# Nanobody mutants against an isopropylmalate dehydratase subunit

The target is the small subunit of 3-isopropylmalate dehydratase from Francisella philomiragia subsp. philomiragia.

Target sequence: MQAFKKLTSSAIPLWLSDIDTDMIIPANFLTQTTKDGYGKSLFHNLKEKDSSFIFNNPDYSNSEILIAGDNFGCGSSREHAVWALTQAGIKVIIAPSFSDIFFNNAAKNGLLLISLDKDTVKELCDKAEDPKFSMTVDLQEQTVNVDGSIYSFDYDPFRKDCLIRGLDDMTYLIEHLDIIKQFEQSQRG

Starting nanobody, numbered sequentially along the chain: QVQLVESGGGLVQAGGSLRLSCAASGLTSSIIQIAWFRRAPGKEREFVAAIQWSADYPYYADSVKGRFTISRDHAKNTVSLQMNSLRPEDTAVYYCAAGLRGGNNMINTVEGYAYWGQGTRVTVSA

The predicted pose of the binder on its target:
């Protein structure tokens, strides 16, 4: 898992609510035995149906930020959806809300999910219709900076440390075993 | 419902120092950010400094960088603003403000803050 601290990037505007995991990666692409190759299948059916779908626009081919509507990642709990997003180069998703299961899968895979109020997300999404628009995301400070306007966001401290250091859940627990053991010993009477 | 009470204002000569304090009470678990704003006579409120609640990271207006330090006492739910090298243009009523989870998250504008204290006056004489 690659470490994440700070990112300046253009952003892909996808103002749709309830983007479910089947939209993100259709079930027929889940037969692979390896973790690789899912990025090319990202939003496959939407890309095939509509040549003007934003992920077909080459002006956003290097964008690392996705801006979306409410309840991103709803539906079944497919970790493959997170793999498709990360393999396509997406490192940050900004939306008003995310499904709880998708949030946990994203955090486990180094994908930073940022919730901001809906009016703010809509405004950012509108600005991103210009492919030259960019923003800076700083996980250490927990901020999104847009031309001097600074937005704060909440993030779980333990998952923040994992993302900043590039650790998976198992490696994180191993590094903190002494803290866990000390806590467990203090609970004995 | 969050209540904010400022203290520490007063009269000081230029070059001097003051320490402002903001005590937060009520539903403080909903706070995402706390800031200081100030209003000079005849002017709009302007951003001074803020601290993101969970990250404990400070932000400053350019006019106060290097002179002011914002900090949080986690045990007491208080936020302090240490103001050093004060200038007459720092004369203002200083307001503590709290932004809530689920609201506008902007740190450096009044729109990011739902709850406000009543203010404490700082006067810096030449």
């Amino acid at each position: 898992m690659q470490a994440f601290k700070k990112l300046t990037s253009s952003a892909i505007p996808l103002w749709l609510s309830d983007i479910d995991t089947d939209m993100i990666i259709p079930a027929n692409f889940l037969t692979q035995t390896t973790k690789d190759g899912y990025g090319k299948s990202l939003f496959h059916n939407l890309k095939e149906k509509d040549s003007s779908f934003i992920f077909n626009n080459p002006d956003y081919s290097n964008s690392e930020i996705l801006i979306a509507g409410d309840n991103f990642g709803c539906g079944s709990s497919r970790e493959h959806a997170v793999w498709a997003l990360t393999q396509a180069g997406i490192k940050v998703i900004i939306a008003p809300s995310f499904s709880d299961i998708f949030f946990n899968n994203a955090a486990k895979n180094g994908l930073l999910l940022i919730s901001l109020d809906k009016d703010t997300v809509k405004e950012l999404c509108d600005k991103a219709e210009d492919p030259k628009f960019s923003m800076t995301v700083d996980l250490q400070e927990q901020t999104v900076n847009v031309d001097g306007s600074i937005y704060s966001f909440d993030y779980d401290p333990f998952r923040k440390d994992c993302l900043i250091r590039g650790l998976d859940d198992m490696t994180y627990l191993i590094e903190h075993l002494d803290i866990i053991k000390q806590f467990e010993q203090s609970q004995r009477g | 419902q969050v209540q904010l009470v400022e203290s520490g204002g007063g009269l000081v000569q230029a070059g001097g120092s003051l320490r402002l304090s903001c005590a937060a009470s009520g539903l403080t678990s909903s706070i995402i950010q706390i800031a200081w704003f100030r209003r000079a006579p005849g002017k709009e409120r302007e951003f001074v400094a803020a601290i993101q609640w969970s990250a404990d990271y400070p932000y400053y207006a350019d006019s106060v960088k290097g002179r002011f330090t914002i900090s949080r006492d986690h045990a007491k739910n208080t936020v302090s603003l240490q103001m050093n090298s004060l200038r007459p243009e720092d004369t203002a009523v200083y307001y503590c403000a709290a932004g809530l989870r689920g609201g506008n998250n902007m740190i450096n504008t009044v729109e990011g803050y739902a709850y406000w204290g009543q203010g404490t006056r700082v006067t810096v004489s030449a």

All structures and outcomes here come from computed predictions, not from measurements.

## 1. Y57I

Would you estimate that Y57I improves, impairs or maintains binding?

It is predicted to improve binding. In the binder's CDR2, Tyr57 rests against target Glu141, whereas Ile57 lies against both Glu141 and Gln142. Neighbouring binder residues give up contacts with that pair, including a hydrogen bond from Ser54, but a compact, branched side chain may fit this target loop well enough to compensate. This mutant becomes the working design.

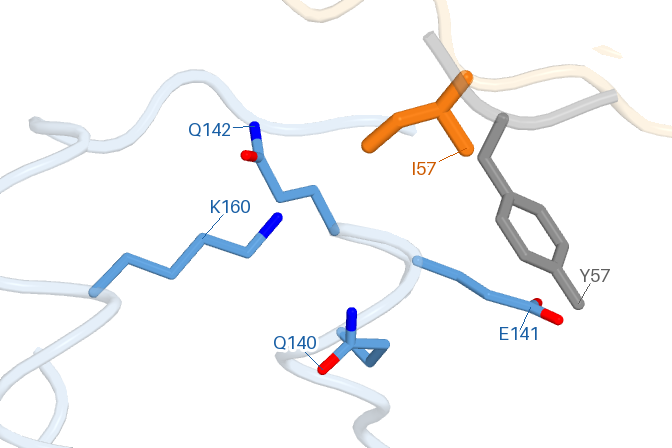
Y57I near target Gln140, Glu141, Gln142 and Lys160, with the old side chain gray, the new one orange and target residues blue. In every panel, a dashed line is a polar contact in that particular model; the text follows the consensus of the predictions, so the two can differ.

## 2. I32H

Is I32H an upgrade over the working design?

Yes, it is a predicted upgrade. Ile32 in CDR1 has no consistent partner in the working design, while His32 hydrogen-bonds to target Ser152. Binder Arg101 also gains a salt bridge to target Asp154. A polar ring probably suits this polar patch better than a hydrocarbon does. His32 is kept.

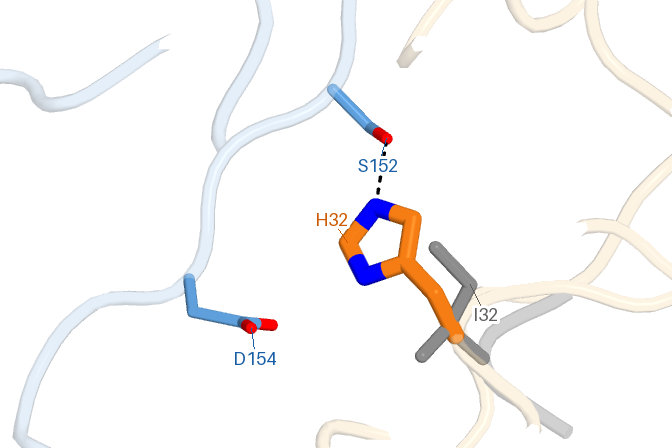
I32H beside target Ser152 and Asp154.

## 3. I57N

If I57N is introduced, does binding go down?

Yes, predicted binding drops sharply. Binder Asn57 hydrogen-bonds to target Gln142 but loses isoleucine's packing against Glu141 and Gln142. Nonpolar contact along those side chains seems worth more than a hydrogen bond that water could also supply. Ile57 stays.

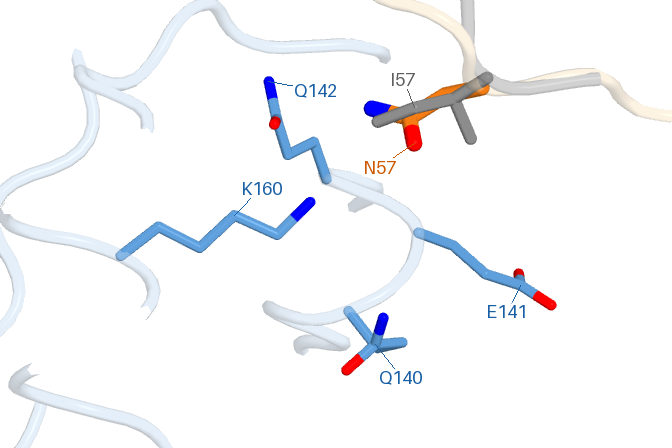
I57N with target Gln140, Glu141, Gln142 and Lys160.

## 4. Q52N and I57N

Are Q52N and I57N together neutral for binding?

No, the pair is predicted to be highly detrimental. Gln52 in CDR2 hydrogen-bonds to target Glu141 and Gln142 and leans on Ser152. One carbon shorter, Asn52 only grazes Ser152, and Asn57 makes just glancing contacts. Since I57N is already very costly alone, the share due to Q52N is unclear. Neither is kept.

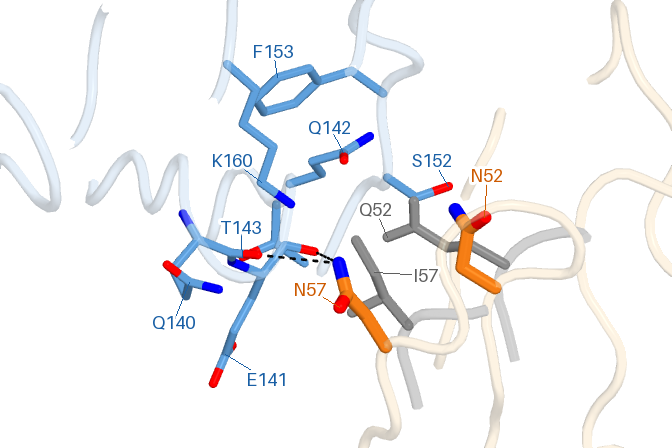
Q52N and I57N near target Glu141, Gln142 and Ser152.

## 5. R101Y and G102F

Is combining R101Y with G102F likely to improve, impair or maintain binding?

It is expected to impair binding severely. In CDR3, Tyr101 cannot replace arginine's salt bridge and merely brushes target Asp154. Gly102 sits at the edge of target Asp117, but Phe102 finds no lasting partner. Lost charge pairing, lost glycine flexibility or both could be responsible. The working design is unchanged.

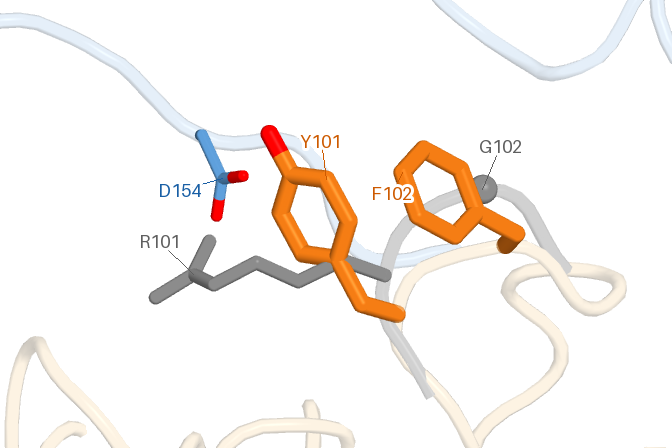
R101Y and G102F with target Asp154.

## 6. A55K

Does A55K upgrade the working design?

No, it is a predicted downgrade. Ala55 in CDR2 hardly reaches target Gln142. Lys55 forms a salt bridge with target Asp154, but binder Arg101 loses its own bridge to that residue. The two positive side chains may be competing for one carboxylate. Ala55 remains.

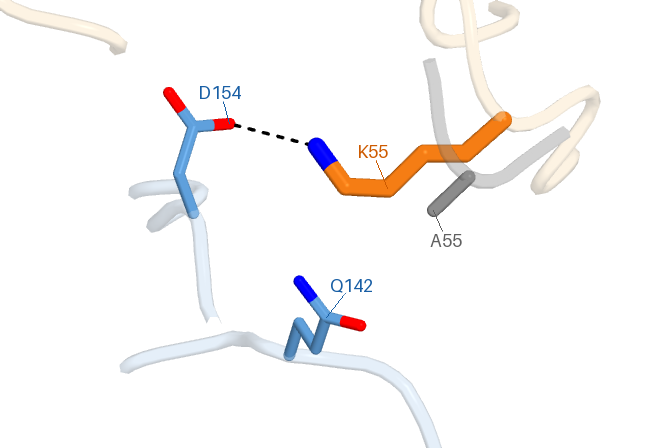
A55K near target Gln142 and Asp154.

## 7. Q52L

Does binding fall with the Q52L mutation?

No, modelled binding goes up. Binder Leu52 trades glutamine's hydrogen bonds to target Glu141 and Gln142 for packing against Gln142. Around it, binder His32 settles against target Phe153, Ser54 hydrogen-bonds to target Asp154, and Tyr59 bonds to the target's Glu141 backbone while leaving Ile150. Leucine costs less to remove from water and may let its neighbours sit better. Leu52 is carried forward.

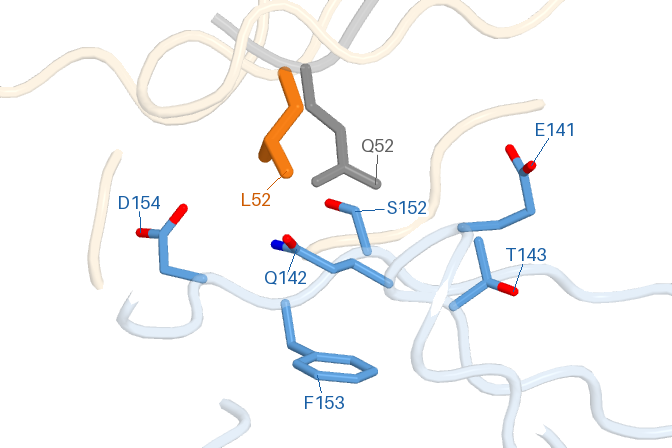
Q52L among target Glu141, Gln142, Ser152, Phe153 and Asp154.

## 8. N104H

Is N104H neutral as far as binding goes?

No, it is computed to be detrimental. Asn104 in CDR3 skims target Asp117, Thr120 and Tyr151, while the histidine ring packs against Tyr151. That apparent gain does not explain the result. Asn104 stays.

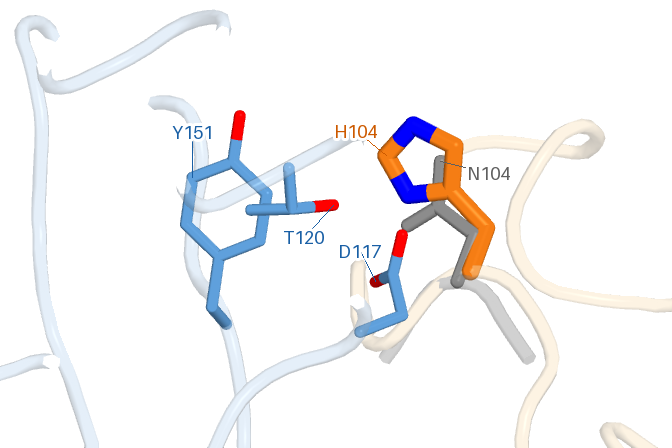
N104H beside target Asp117, Thr120 and Tyr151.

## 9. I107Y

Should I107Y improve, impair or maintain binding?

It is predicted to leave binding about the same. Either residue at this CDR3 position makes a backbone hydrogen bond with target Ile150 and packs against it. Tyrosine exchanges contact with target Tyr151 and Ser152 for contact with Thr143, plausibly an even trade while the backbone pairing holds. The working design retains Ile107.

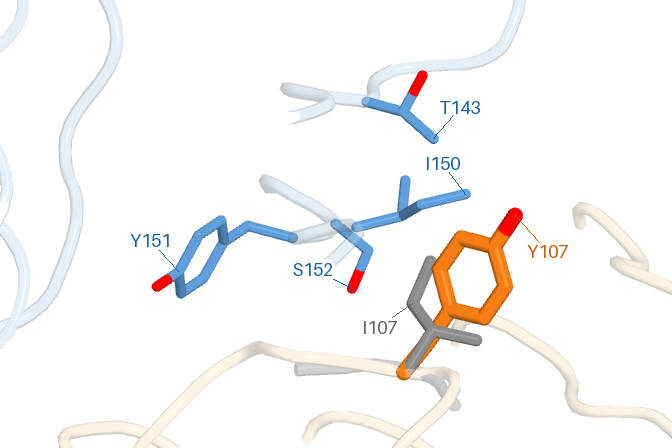
I107Y with target Thr143, Ile150, Tyr151 and Ser152.

## 10. G102R

Is G102R a step up from the working design?

No, it is a predicted step down. Binder Gly102 lightly touches target Asp117, yet Arg102 makes no salt bridge there, nor any other stable contact. The contacts offer little explanation, though CDR3 may need a backbone shape that glycine adopts more easily. Gly102 is retained.

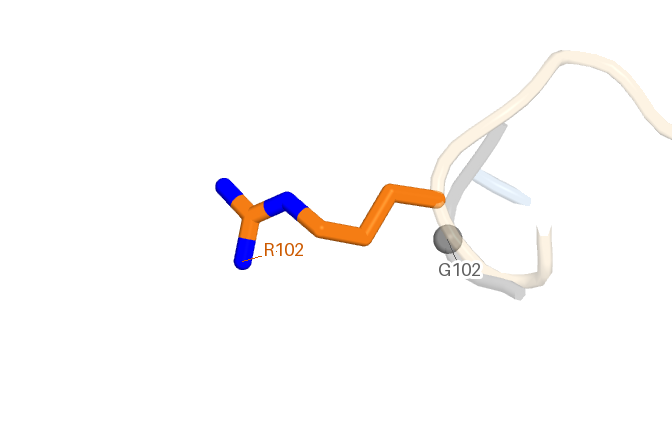
G102R, with no target residue close enough to be drawn.

## 11. N105G

Does introducing N105G weaken binding?

Yes, predicted binding drops. Gly105 in CDR3 keeps the backbone pairing with target Ser152, but the hydrogen bond from asparagine's side chain gives way to another from the backbone. Glycine may leave this segment too flexible or cover too little of the target. The mutation is set aside.

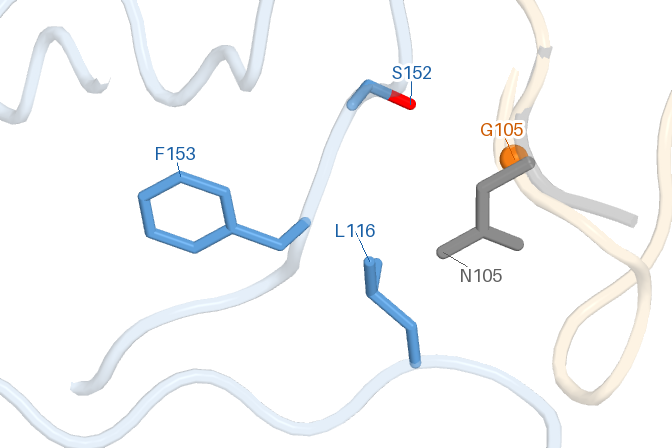
N105G near target Leu116, Ser152 and Phe153.

## 12. M106W

Is M106W a neutral mutation?

No, it is predicted to be very detrimental. Met106 in CDR3 lies against target Tyr151, and Trp106 spreads onto Thr120, Ser149 and Ile150 as well. However, binder His32 leaves target Phe153, and binder Ser54 and Asn105 each lose a hydrogen bond, to target Asp154 and Ser152 respectively. Despite new CDR3 backbone bonds to Tyr151, the bulky ring seems to shift the binder out of position. Met106 stays.

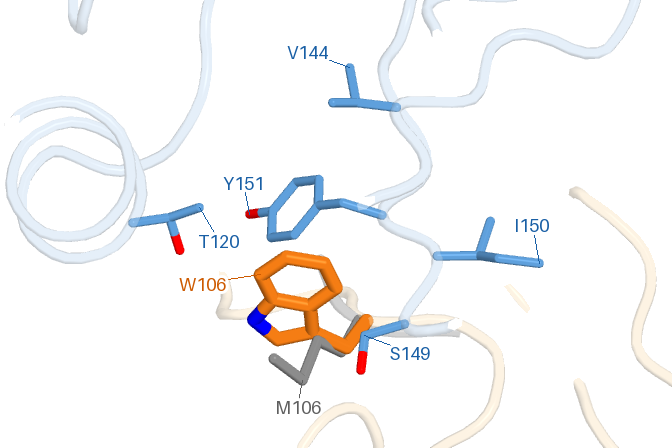
M106W among target Thr120, Val144, Ser149, Ile150 and Tyr151.

## 13. N104G

Would you expect N104G to improve, impair or maintain binding?

The prediction is that it impairs binding. Binder Gly104 keeps only a faint contact with target Asp117, although neighbouring Asn105 gains contacts with target Asp117 and Tyr151. With both histidine and glycine faring worse, asparagine may help shape the loop, but the contacts do not establish this. Asn104 remains.

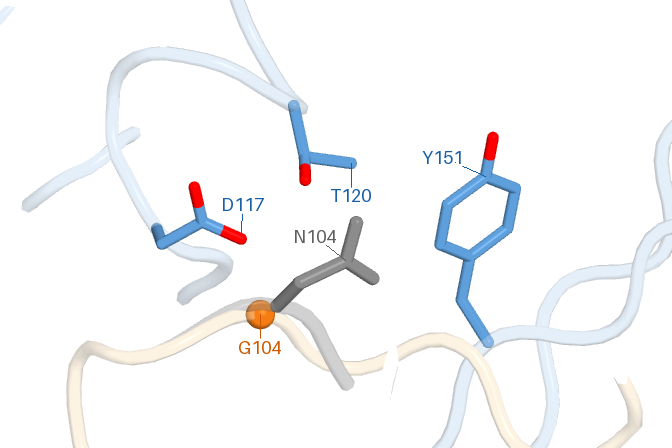
N104G with target Asp117, Thr120 and Tyr151.

## 14. Q33S

Is the Q33S mutant an upgrade for binding?

No, it is a computed downgrade. Gln33 in CDR1 hydrogen-bonds to target Ser152, which serine appears too short to reach. Binder His32 also loses target Phe153 and Asp154, and Leu52 moves from target Gln142 to Ser152. Gln33 is kept.

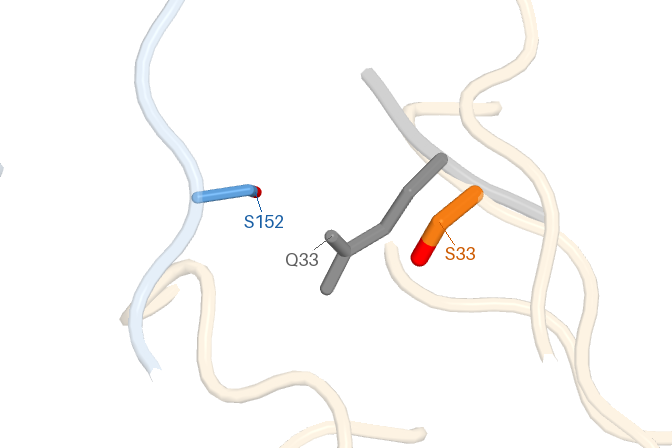
Q33S beside target Ser152.

## 15. N105Y and N108Y

If N105Y and N108Y are introduced together, does binding go down?

No, it is predicted to rise. In CDR3, Tyr105 gives up a side-chain hydrogen bond to target Ser152 but keeps the backbone pairing and lies against Leu116 and Ser152. Tyr108 replaces a hydrogen bond to the target's Gly148 backbone with packing against Ile150. Covering these nonpolar strand residues probably helps, though neither mutation can be credited alone. Both are kept.

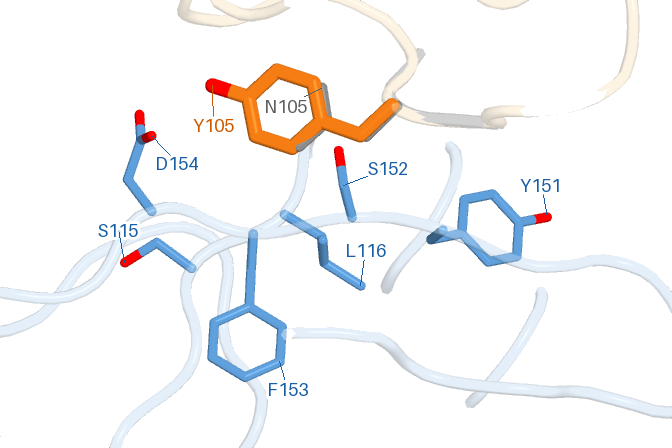
N105Y near target Ser115, Leu116, Tyr151 and Ser152.

## What the predictions favor

The best design carries I32H, Q52L, Y57I, N105Y and N108Y. Its interface is confidently modelled, and its predicted binding is far better than that of the starting nanobody.

Final sequence: QVQLVESGGGLVQAGGSLRLSCAASGLTSSIHQIAWFRRAPGKEREFVAAILWSADIPYYADSVKGRFTISRDHAKNTVSLQMNSLRPEDTAVYYCAAGLRGGNYMIYTVEGYAYWGQGTRVTVSA

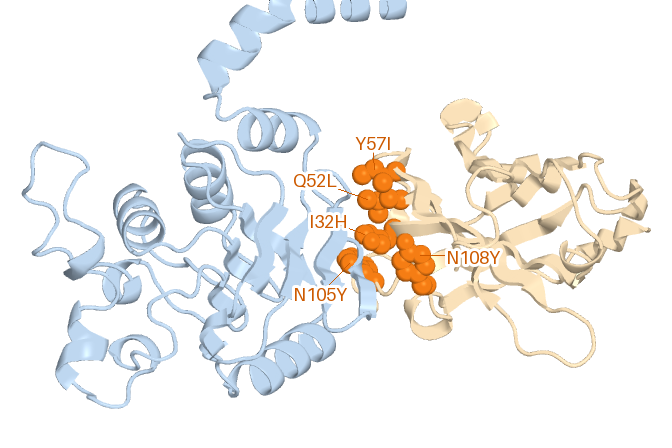
The final complex, with the target pale blue, the binder pale orange and side chains that differ from the start as orange spheres.

The predictions favor a CDR3 whose backbone pairs with target Ser152 and Ile150 through binder positions 105 and 107. Tyrosines at 105 and 108 together cover target Leu116 and Ile150, flexible Met106 fits against target Ser149 and Tyr151, and position 107 accepts isoleucine or tyrosine.

At the target's Glu141 and Gln142, they favor medium-sized aliphatic side chains, binder Leu52 and Ile57, with Tyr59 bonding to the target backbone. Target Ser152 and Asp154 are best met by polar partners: binder His32, Gln33 and Ser54.

They disfavor asparagine at binder position 57, serine at 33, lysine at 55, glycine at 105 and tryptophan at 106, along with the tested replacements of Gly102, Asn104 and the Arg101–Gly102 pair. An added contact is no assurance of better predicted binding, so it needs weighing against what the rest of the interface loses.